The target was flavodoxin from Chromohalobacter.

Target sequence: MFTVHIFPTSVFGSTLEVADYVDSLLSGSDCNPKLHESFTSDDIGLACSDVLIFMVATTGNGDFPKQFRAIYADILSRNLDLSSSRVGVIAFGDSSYKQFCGAGKKLHDAIQDQKCECLCPLLKIDASSYVEPEDVIAAWLASEFRVLVND

Starting minibinder: SDLFEQLSISERATILLQIIQEFAAEAKAKGADPEEAREFFKALIVYIVELVLRELAREEERRRQ

Modelled complex:
Amino acid sequence: MFTVHIFPTSVFGSTLEVADYVDSLLSGSDCNPKLHESFTSDDIGLACSDVLIFMVATTGNGDFPKQFRAIYADILSRNLDLSSSRVGVIAFGDSSYKQFCGAGKKLHDAIQDQKCECLCPLLKIDASSYVEPEDVIAAWLASEFRVLVND
Amino acid sequence: SDLFEQLSISERATILLQIIQEFAAEAKAKGADPEEAREFFKALIVYIVELVLRELAREEERRRQ
Repeated sequence: MFTVHIFPTSVFGSTLEVADYVDSLLSGSDCNPKLHESFTSDDIGLACSDVLIFMVATTGNGDFPKQFRAIYADILSRNLDLSSSRVGVIAFGDSSYKQFCGAGKKLHDAIQDQKCECLCPLLKIDASSYVEPEDVIAAWLASEFRVLVND
Repeated sequence: SDLFEQLSISERATILLQIIQEFAAEAKAKGADPEEAREFFKALIVYIVELVLRELAREEERRRQ
């Protein structure tokens, strides 16, 4: 049994509601999910030997929430090194805006630039579609779960 | 050869999930019925999950032999 750390970064409650769903879904499987409602780069660093799932909302102008900007800077500087971690990134955005999922894409690119070999393909959640985020995420986890949790 | 076929199962699944959301956003923009569209696209997502799980099971079976 392995631990899956869920790091939702949003100033709005909708991302936290989806994060609660992911925690609940994983609790029904062969892993120990841990939902972090407040966290720093140090918390991520302590968890980096486990599986990490980042859930990143994009603000209306395409930026990170303020809290997450420091975490992003630490990844860029390699103060937080995820190259040996098993990582998934779920980006939230709205395709009616030009900056669709910009924060999540920046994060995924930064982790990829660290040469993280166990980095899942970026999942983008589109608020402008009819599809419920939970259905898309459950499908994505089904395809990635074995990759993320195997040795 | 098709570049899509050269991708891993997980990469192909992620691409298909993105395509479904693009069609669902287009359907919404064109005024499709919300209930019918949600049921249709949910069915496509379930079908993709089924295909992915079957392919992963086949890979694991081959590795054990």

All structures and binding outcomes below were computed by a model, not measured.

The first round changed binder Leu17 to Tyr and Leu56 to His, which was predicted to strongly disfavor binding. Leu17, in helix 1, had rested against target Val136, Ala139 and Trp140, and Leu56, in helix 2, against target Arg146. The variant could not be placed reliably on the target, so neither change could be blamed individually. Both were dropped.

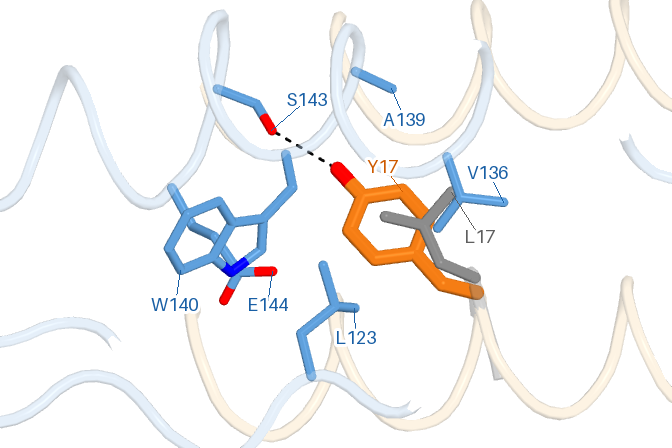
Leu17 to Tyr, with the old side chain gray, the new one orange, and target residues including Val136, Ala139 and Trp140 blue. Only one of the repeated predictions is pictured each time, with dashes for its possible hydrogen bonds; only those that persist from model to model count as bonds in the text.

The second round paired Leu17 to Tyr with Lys28 to Arg, and predicted binding was far weaker than for the starting design. Binder Lys28, in helix 1, had lain against target Tyr130. Again no dependable complex emerged to explain the loss, and the starting design was retained.

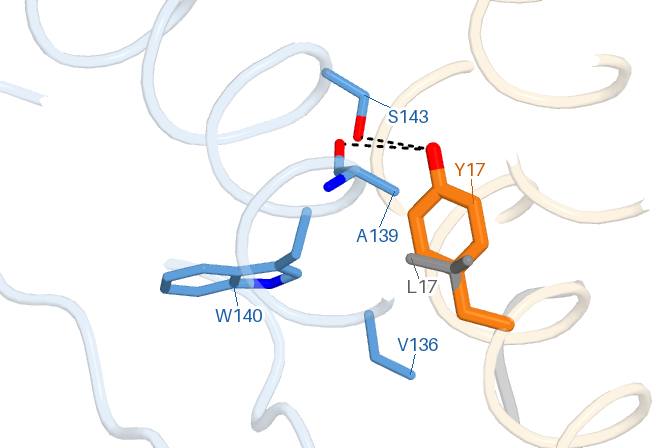
Leu17 to Tyr beside target Val136, Ala139, Trp140 and Ser143.

In the third round, Leu17 to Tyr and Ala24 to Gly made the binder superior in predicted binding. Tyr17 still packed against target Ala139 and Trp140, and added hydrogen bonds to Ser143 and the Ala139 backbone. Farther along helix 1, Ala24 had only grazed the target loop around Tyr130, whereas Gly24 formed a backbone-to-backbone hydrogen bond with that residue. Binder Gln21 and Ala25 also gained backbone hydrogen bonds to target Ser129, suggesting that removing a methyl group let the helix approach the loop. Both changes were carried forward.

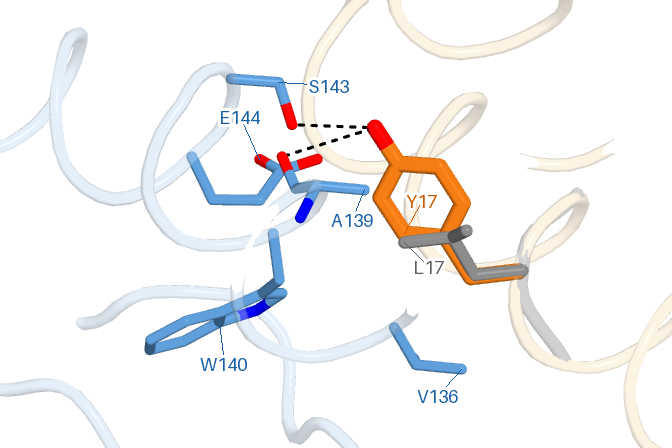
Leu17 to Tyr among target Ala139, Trp140, Ser143 and Glu144.

Next, Ile20 to Trp with Leu56 to Asn was predicted to greatly disfavor binding relative to the best design so far. Ile20, in helix 1, had scarcely reached target Val131, while Leu56 had packed against target Val147. No reliable complex was obtained. A bulky indole may have crowded the interface, or asparagine may have weakened a nonpolar contact. Neither was kept.

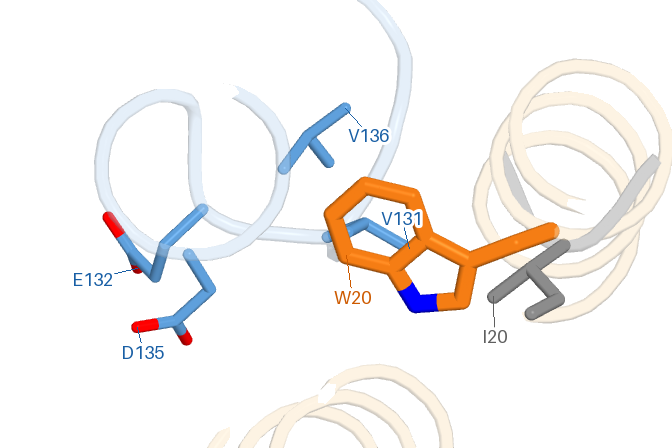
Ile20 to Trp, overlaid on the earlier pose, near target Val131, Asp135 and Val136.

The fifth round, Tyr17 to Leu with Phe41 to Met, gave predicted binding roughly equivalent to the best design so far. Leucine lost tyrosine's hydrogen bonds but recovered contact with target Val136. In helix 2, Met41 touched target Val131 without retaining phenylalanine's contact with Tyr130. The tie hinted that Gly24 mattered more than Tyr17 to the earlier gain, although Met41 clouded the comparison. Tyr17 and Phe41 stayed.

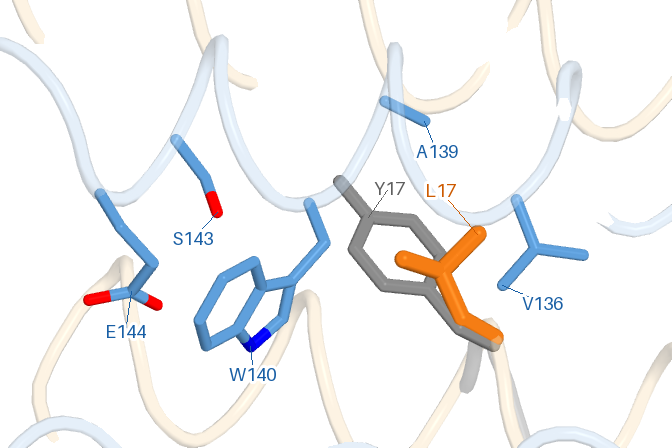
Tyr17 to Leu beside target Val136, Ala139, Trp140 and Ser143.

In the sixth round, Thr14 to Val and Phe41 to Met made the binder inferior in modelled binding. Val14, in helix 1, kept the contact with target Pro121 but lacked the hydroxyl that had bonded to Glu144. Binder Ser10 also lost its hydrogen bond to that glutamate, while Met41 preserved packing against target Tyr130 and Val131. Depriving the carboxylate of both partners may have been costly, and the pair was discarded.

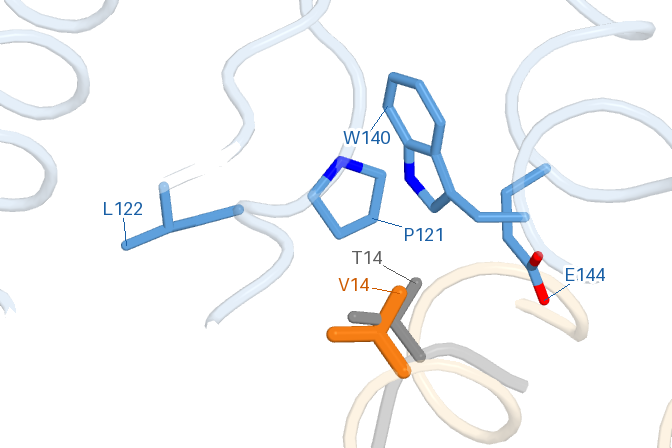
Thr14 to Val near target Pro121, Trp140 and Glu144.

Ala25 to Gly and Ala27 to His, both in helix 1, were then predicted to strongly disfavor binding. Ala25 had nestled against target Ser128 and Ser129, and Ala27 had brushed Tyr130. A second consecutive glycine may have loosened the helix, though there was no trustworthy structure to check. Both alanines remained.

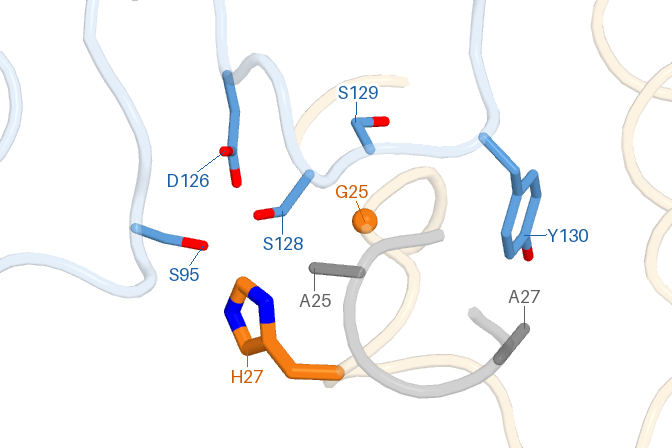
Ala25 to Gly and Ala27 to His beside target Ser128, Ser129 and Tyr130.

With Gln18 to Phe and Arg38 to Phe in the eighth round, computed binding was far weaker than for the best design so far. Gln18, in helix 1, had hydrogen-bonded to the backbone of target Lys124, and Arg38, in helix 2, had formed a salt bridge with target Glu132. The new placement was uncertain, but a phenyl ring could supply neither interaction. Both changes were rejected.

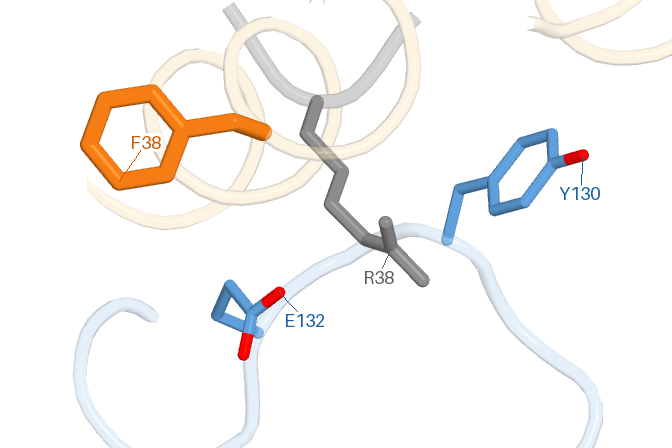
Arg38 to Phe, superimposed on the earlier pose, with target Tyr130 and Glu132.

In the ninth round, Thr14 to Val and Lys28 to Arg made the binder superior to the best design so far in predicted binding. Arg28 kept lysine's packing against target Tyr130 and added a hydrogen bond to the Ala127 backbone, a role suited to its long side chain and multiple donors. Val14 again touched target Pro121 and gave up the bond to Glu144, but this time binder Ser10 kept its own. Tyr17 also gained contact with target Leu123. Each change had appeared in a losing pair, so context evidently mattered. Both were adopted.

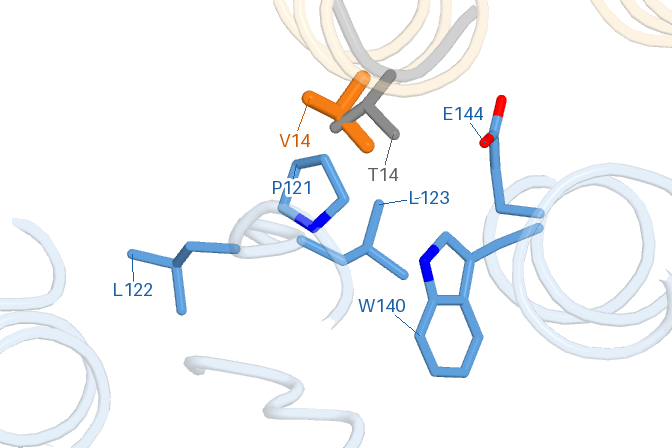
Thr14 to Val with target Pro121, Leu123 and Glu144.

The tenth round introduced Ser10 to Tyr and Val49 to Leu, which heavily disfavored modelled binding. Ser10, in helix 1, had touched target Pro121 and bonded to Glu144, while Val49, in helix 2, had met target Ala139. Larger side chains may have overfilled these sites, although no convincing complex was found. Neither was retained.

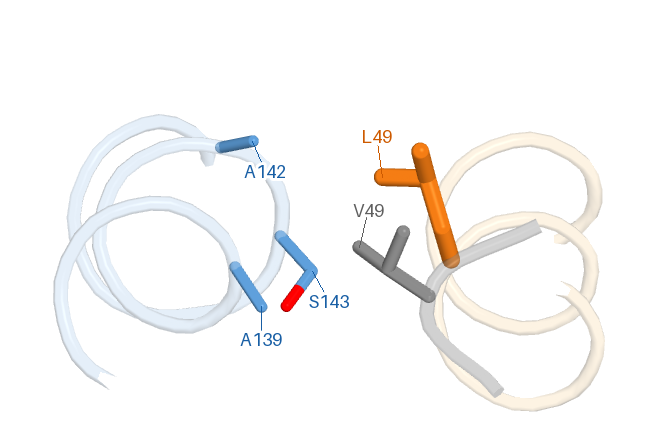
Val49 to Leu, overlaid on the earlier pose, near target Ala139, Ala142 and Ser143.

Ser10 to Ala with Arg38 to Glu came next, and predicted binding was far weaker. Alanine removed the hydroxyl that had bonded to target Glu144, and glutamate put a negative charge where arginine had paired with target Glu132. Repulsion and lost bonding were plausible causes, but the binder's position was unresolved. The pair was dropped.

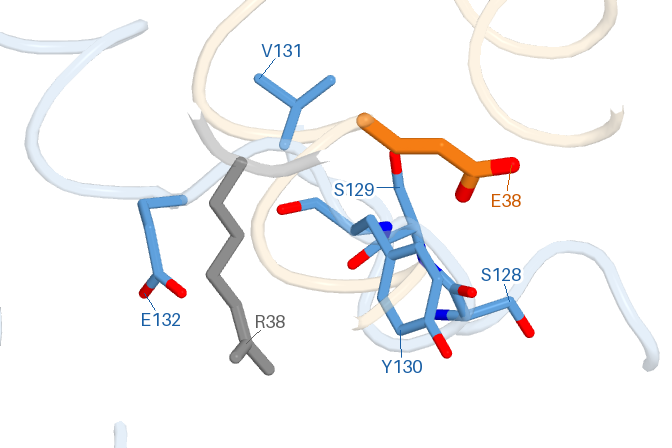
Arg38 to Glu, mapped onto the earlier pose, beside target Tyr130, Val131 and Glu132.

In the twelfth round, Tyr17 to Met and Gly24 to Asn left the binder far inferior in predicted binding. Tyr17 had contacted target Leu123, Val136, Ala139 and Trp140 while bonding to Ser143. Methionine lacked both ring and hydroxyl, and asparagine added bulk where Gly24 had met the backbone of target Tyr130. No reliable structure showed which mattered, and both were set aside.

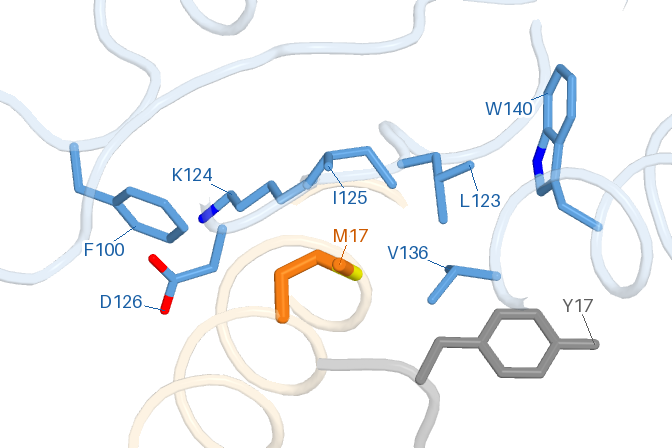
Tyr17 to Met, overlaid on the earlier pose, among target Leu123, Val136 and Trp140.

Tyr17 to Trp and Gln18 to Tyr, in the thirteenth round, were predicted to sharply disfavor binding. Gln18 by then only skimmed target Phe100 and Lys124, leaving little contact to lose. Two enlarged neighbors may have been too bulky for the surface around target Leu123, but the variant could not be positioned with confidence and was not kept.

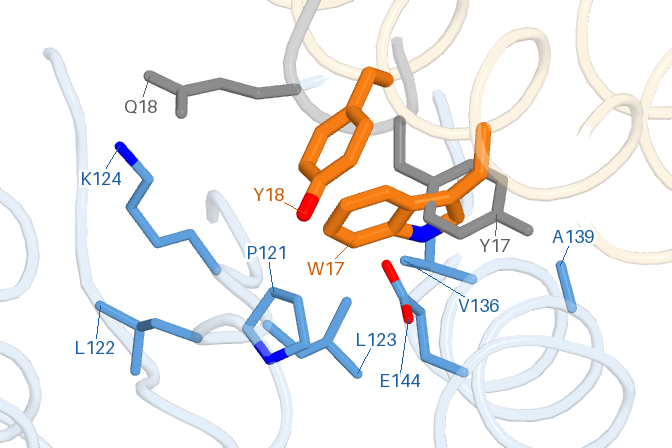
Tyr17 to Trp and Gln18 to Tyr near target Leu123, Lys124 and Val136.

The fourteenth round, Ala25 to Leu with Ala27 to Tyr, gave far weaker computed binding than the best design so far. Ala25 had fitted against target Ser128 and Ser129, with Ala27 at the edge of Tyr130. The larger residues may have pushed the helix off this loop, though no dependable complex was available. The alanines stayed.

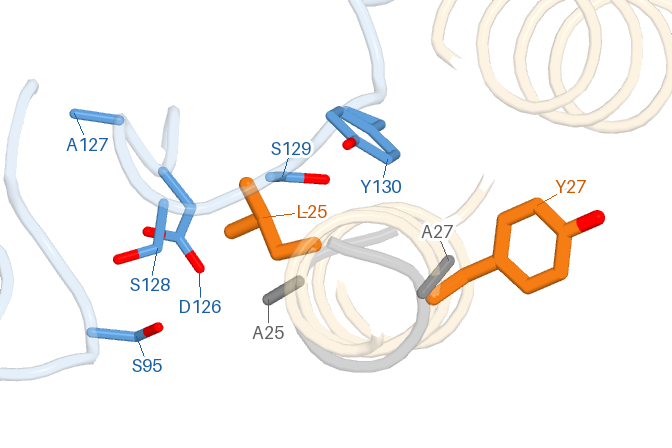
Ala25 to Leu and Ala27 to Tyr, superimposed on the earlier pose, beside target Ser128, Ser129 and Tyr130.

Gly24 to Asn with Lys42 to Asn then made the binder far inferior in modelled binding. Gly24 had bonded to the backbone of target Tyr130, and Lys42, in helix 2, had lain against target Asp135. The complex was uncertain and the pair was discarded. Both variants bearing Asn24 had now fared badly, consistent with limited room there, although neither isolated that change.

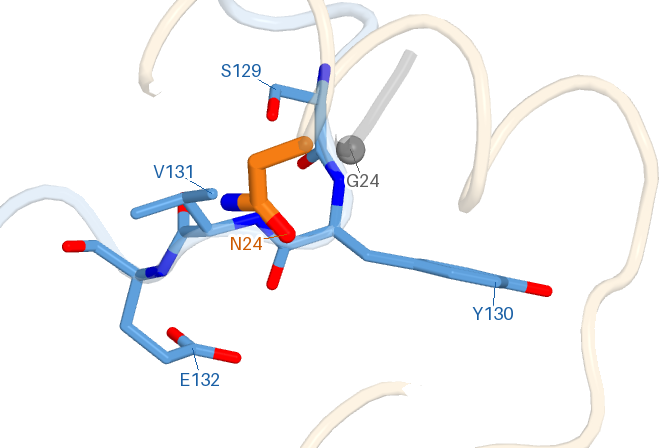
Gly24 to Asn, overlaid on the earlier pose, with target Ser129, Tyr130 and Val131.

In the sixteenth round, Tyr17 to Phe and Ile45 to Ala were predicted to strongly disfavor binding. Phe17 preserved the ring's packing but lost the hydrogen bond to target Ser143. In helix 2, Ile45 had packed against target Val131, whereas alanine hardly reached Asp135 and Ala139. The missing hydroxyl, the lost nonpolar bulk or both could have been responsible, and neither change was kept.

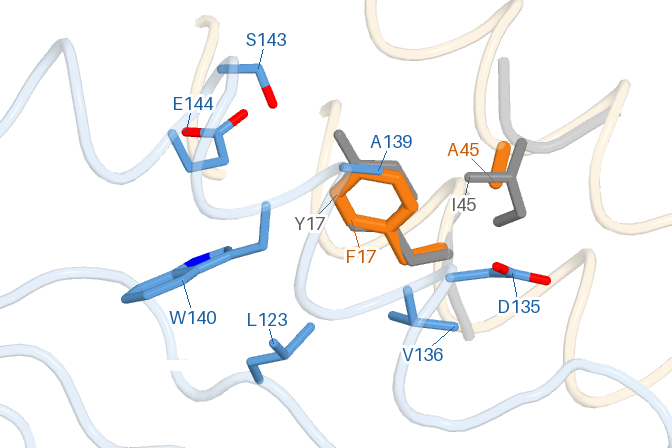
Tyr17 to Phe and Ile45 to Ala near target Asp135, Ala139, Trp140 and Ser143.

With Val46 to Gln and Leu56 to His in the seventeenth round, predicted binding was stronger than for the best design so far. Leu56 had packed against target Ser143 and Val147. Histidine's polar ring retained the Val147 contact and added hydrogen bonds to target Glu144 and the Ser143 backbone. Position 46, also in helix 2, made no persistent target contact before or after. The contacts pointed to His56, but an indirect contribution from Gln46 remained possible. Both were carried forward.

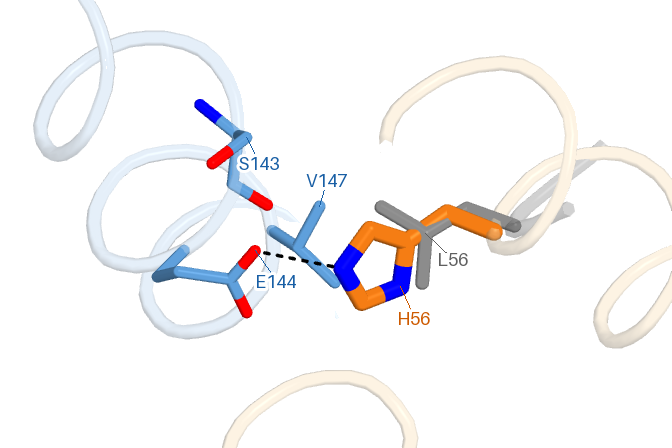
Leu56 to His beside target Ser143, Glu144 and Val147.

In the eighteenth round, Ala25 to Glu and Ala27 to Leu made the binder far inferior in predicted binding. Ala25 had packed against target Ser129 and bonded to it through the backbone, while Ala27 had lightly touched Tyr130. Added bulk or charge may have disturbed this fit, but no reliable structure emerged, and the pair was rejected.

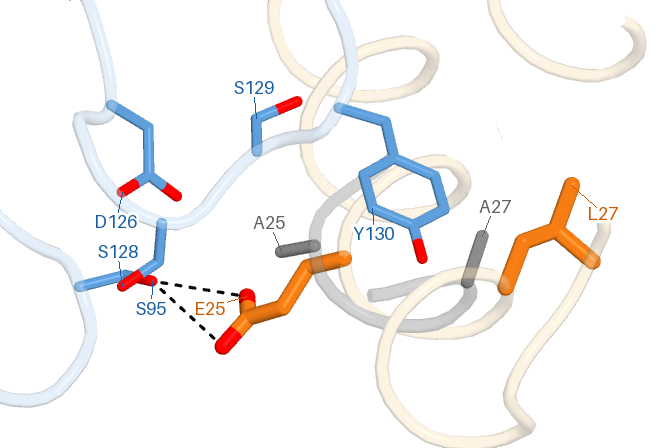
Ala25 to Glu and Ala27 to Leu near target Asp126, Ser129 and Tyr130.

The best design overall came from the seventeenth round and was predicted to bind far better than the start, with a confidently modelled interface. It carried Thr14 to Val, Leu17 to Tyr, Ala24 to Gly, Lys28 to Arg, Val46 to Gln and Leu56 to His.

Final sequence: SDLFEQLSISERAVILYQIIQEFGAEARAKGADPEEAREFFKALIQYIVELVLREHAREEERRRQ

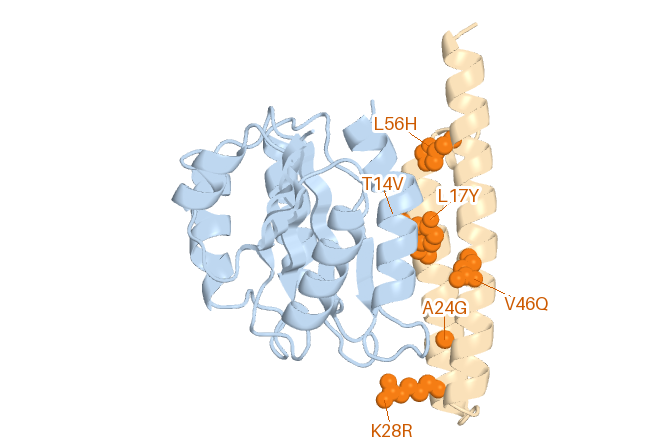
The final complex, with the target pale blue, the binder pale orange and side chains differing from the start as orange spheres.

The predictions favored a binder that lay close against the target loop around Tyr130. This meant small residues at binder positions 24 and 25, glycine and alanine respectively, with Gln21 and Arg28 bonding to the target backbone and Phe41 covering target Tyr130 and Val131. Against target Ala139 and Trp140, they favored tyrosine at position 17, although leucine was comparable alongside Gly24 and Met41. Binder Ile45 and Val49 supplied nearby nonpolar packing. The target's acidic residues were best met by positive charges or hydrogen-bond donors: binder Arg38 for Glu132, Lys42 for Asp135, and Ser10 and His56 for Glu144.

Because the changes came in pairs, the warnings were tentative. The predictions disfavored designs that enlarged binder positions 18, 20, 27 or 49, put asparagine at 24, replaced Ala25, shortened Ile45, or removed the Ser10 hydroxyl or the positive charge of Arg38. Designs with methionine, tryptophan or phenylalanine at position 17 were also predicted to bind far less well.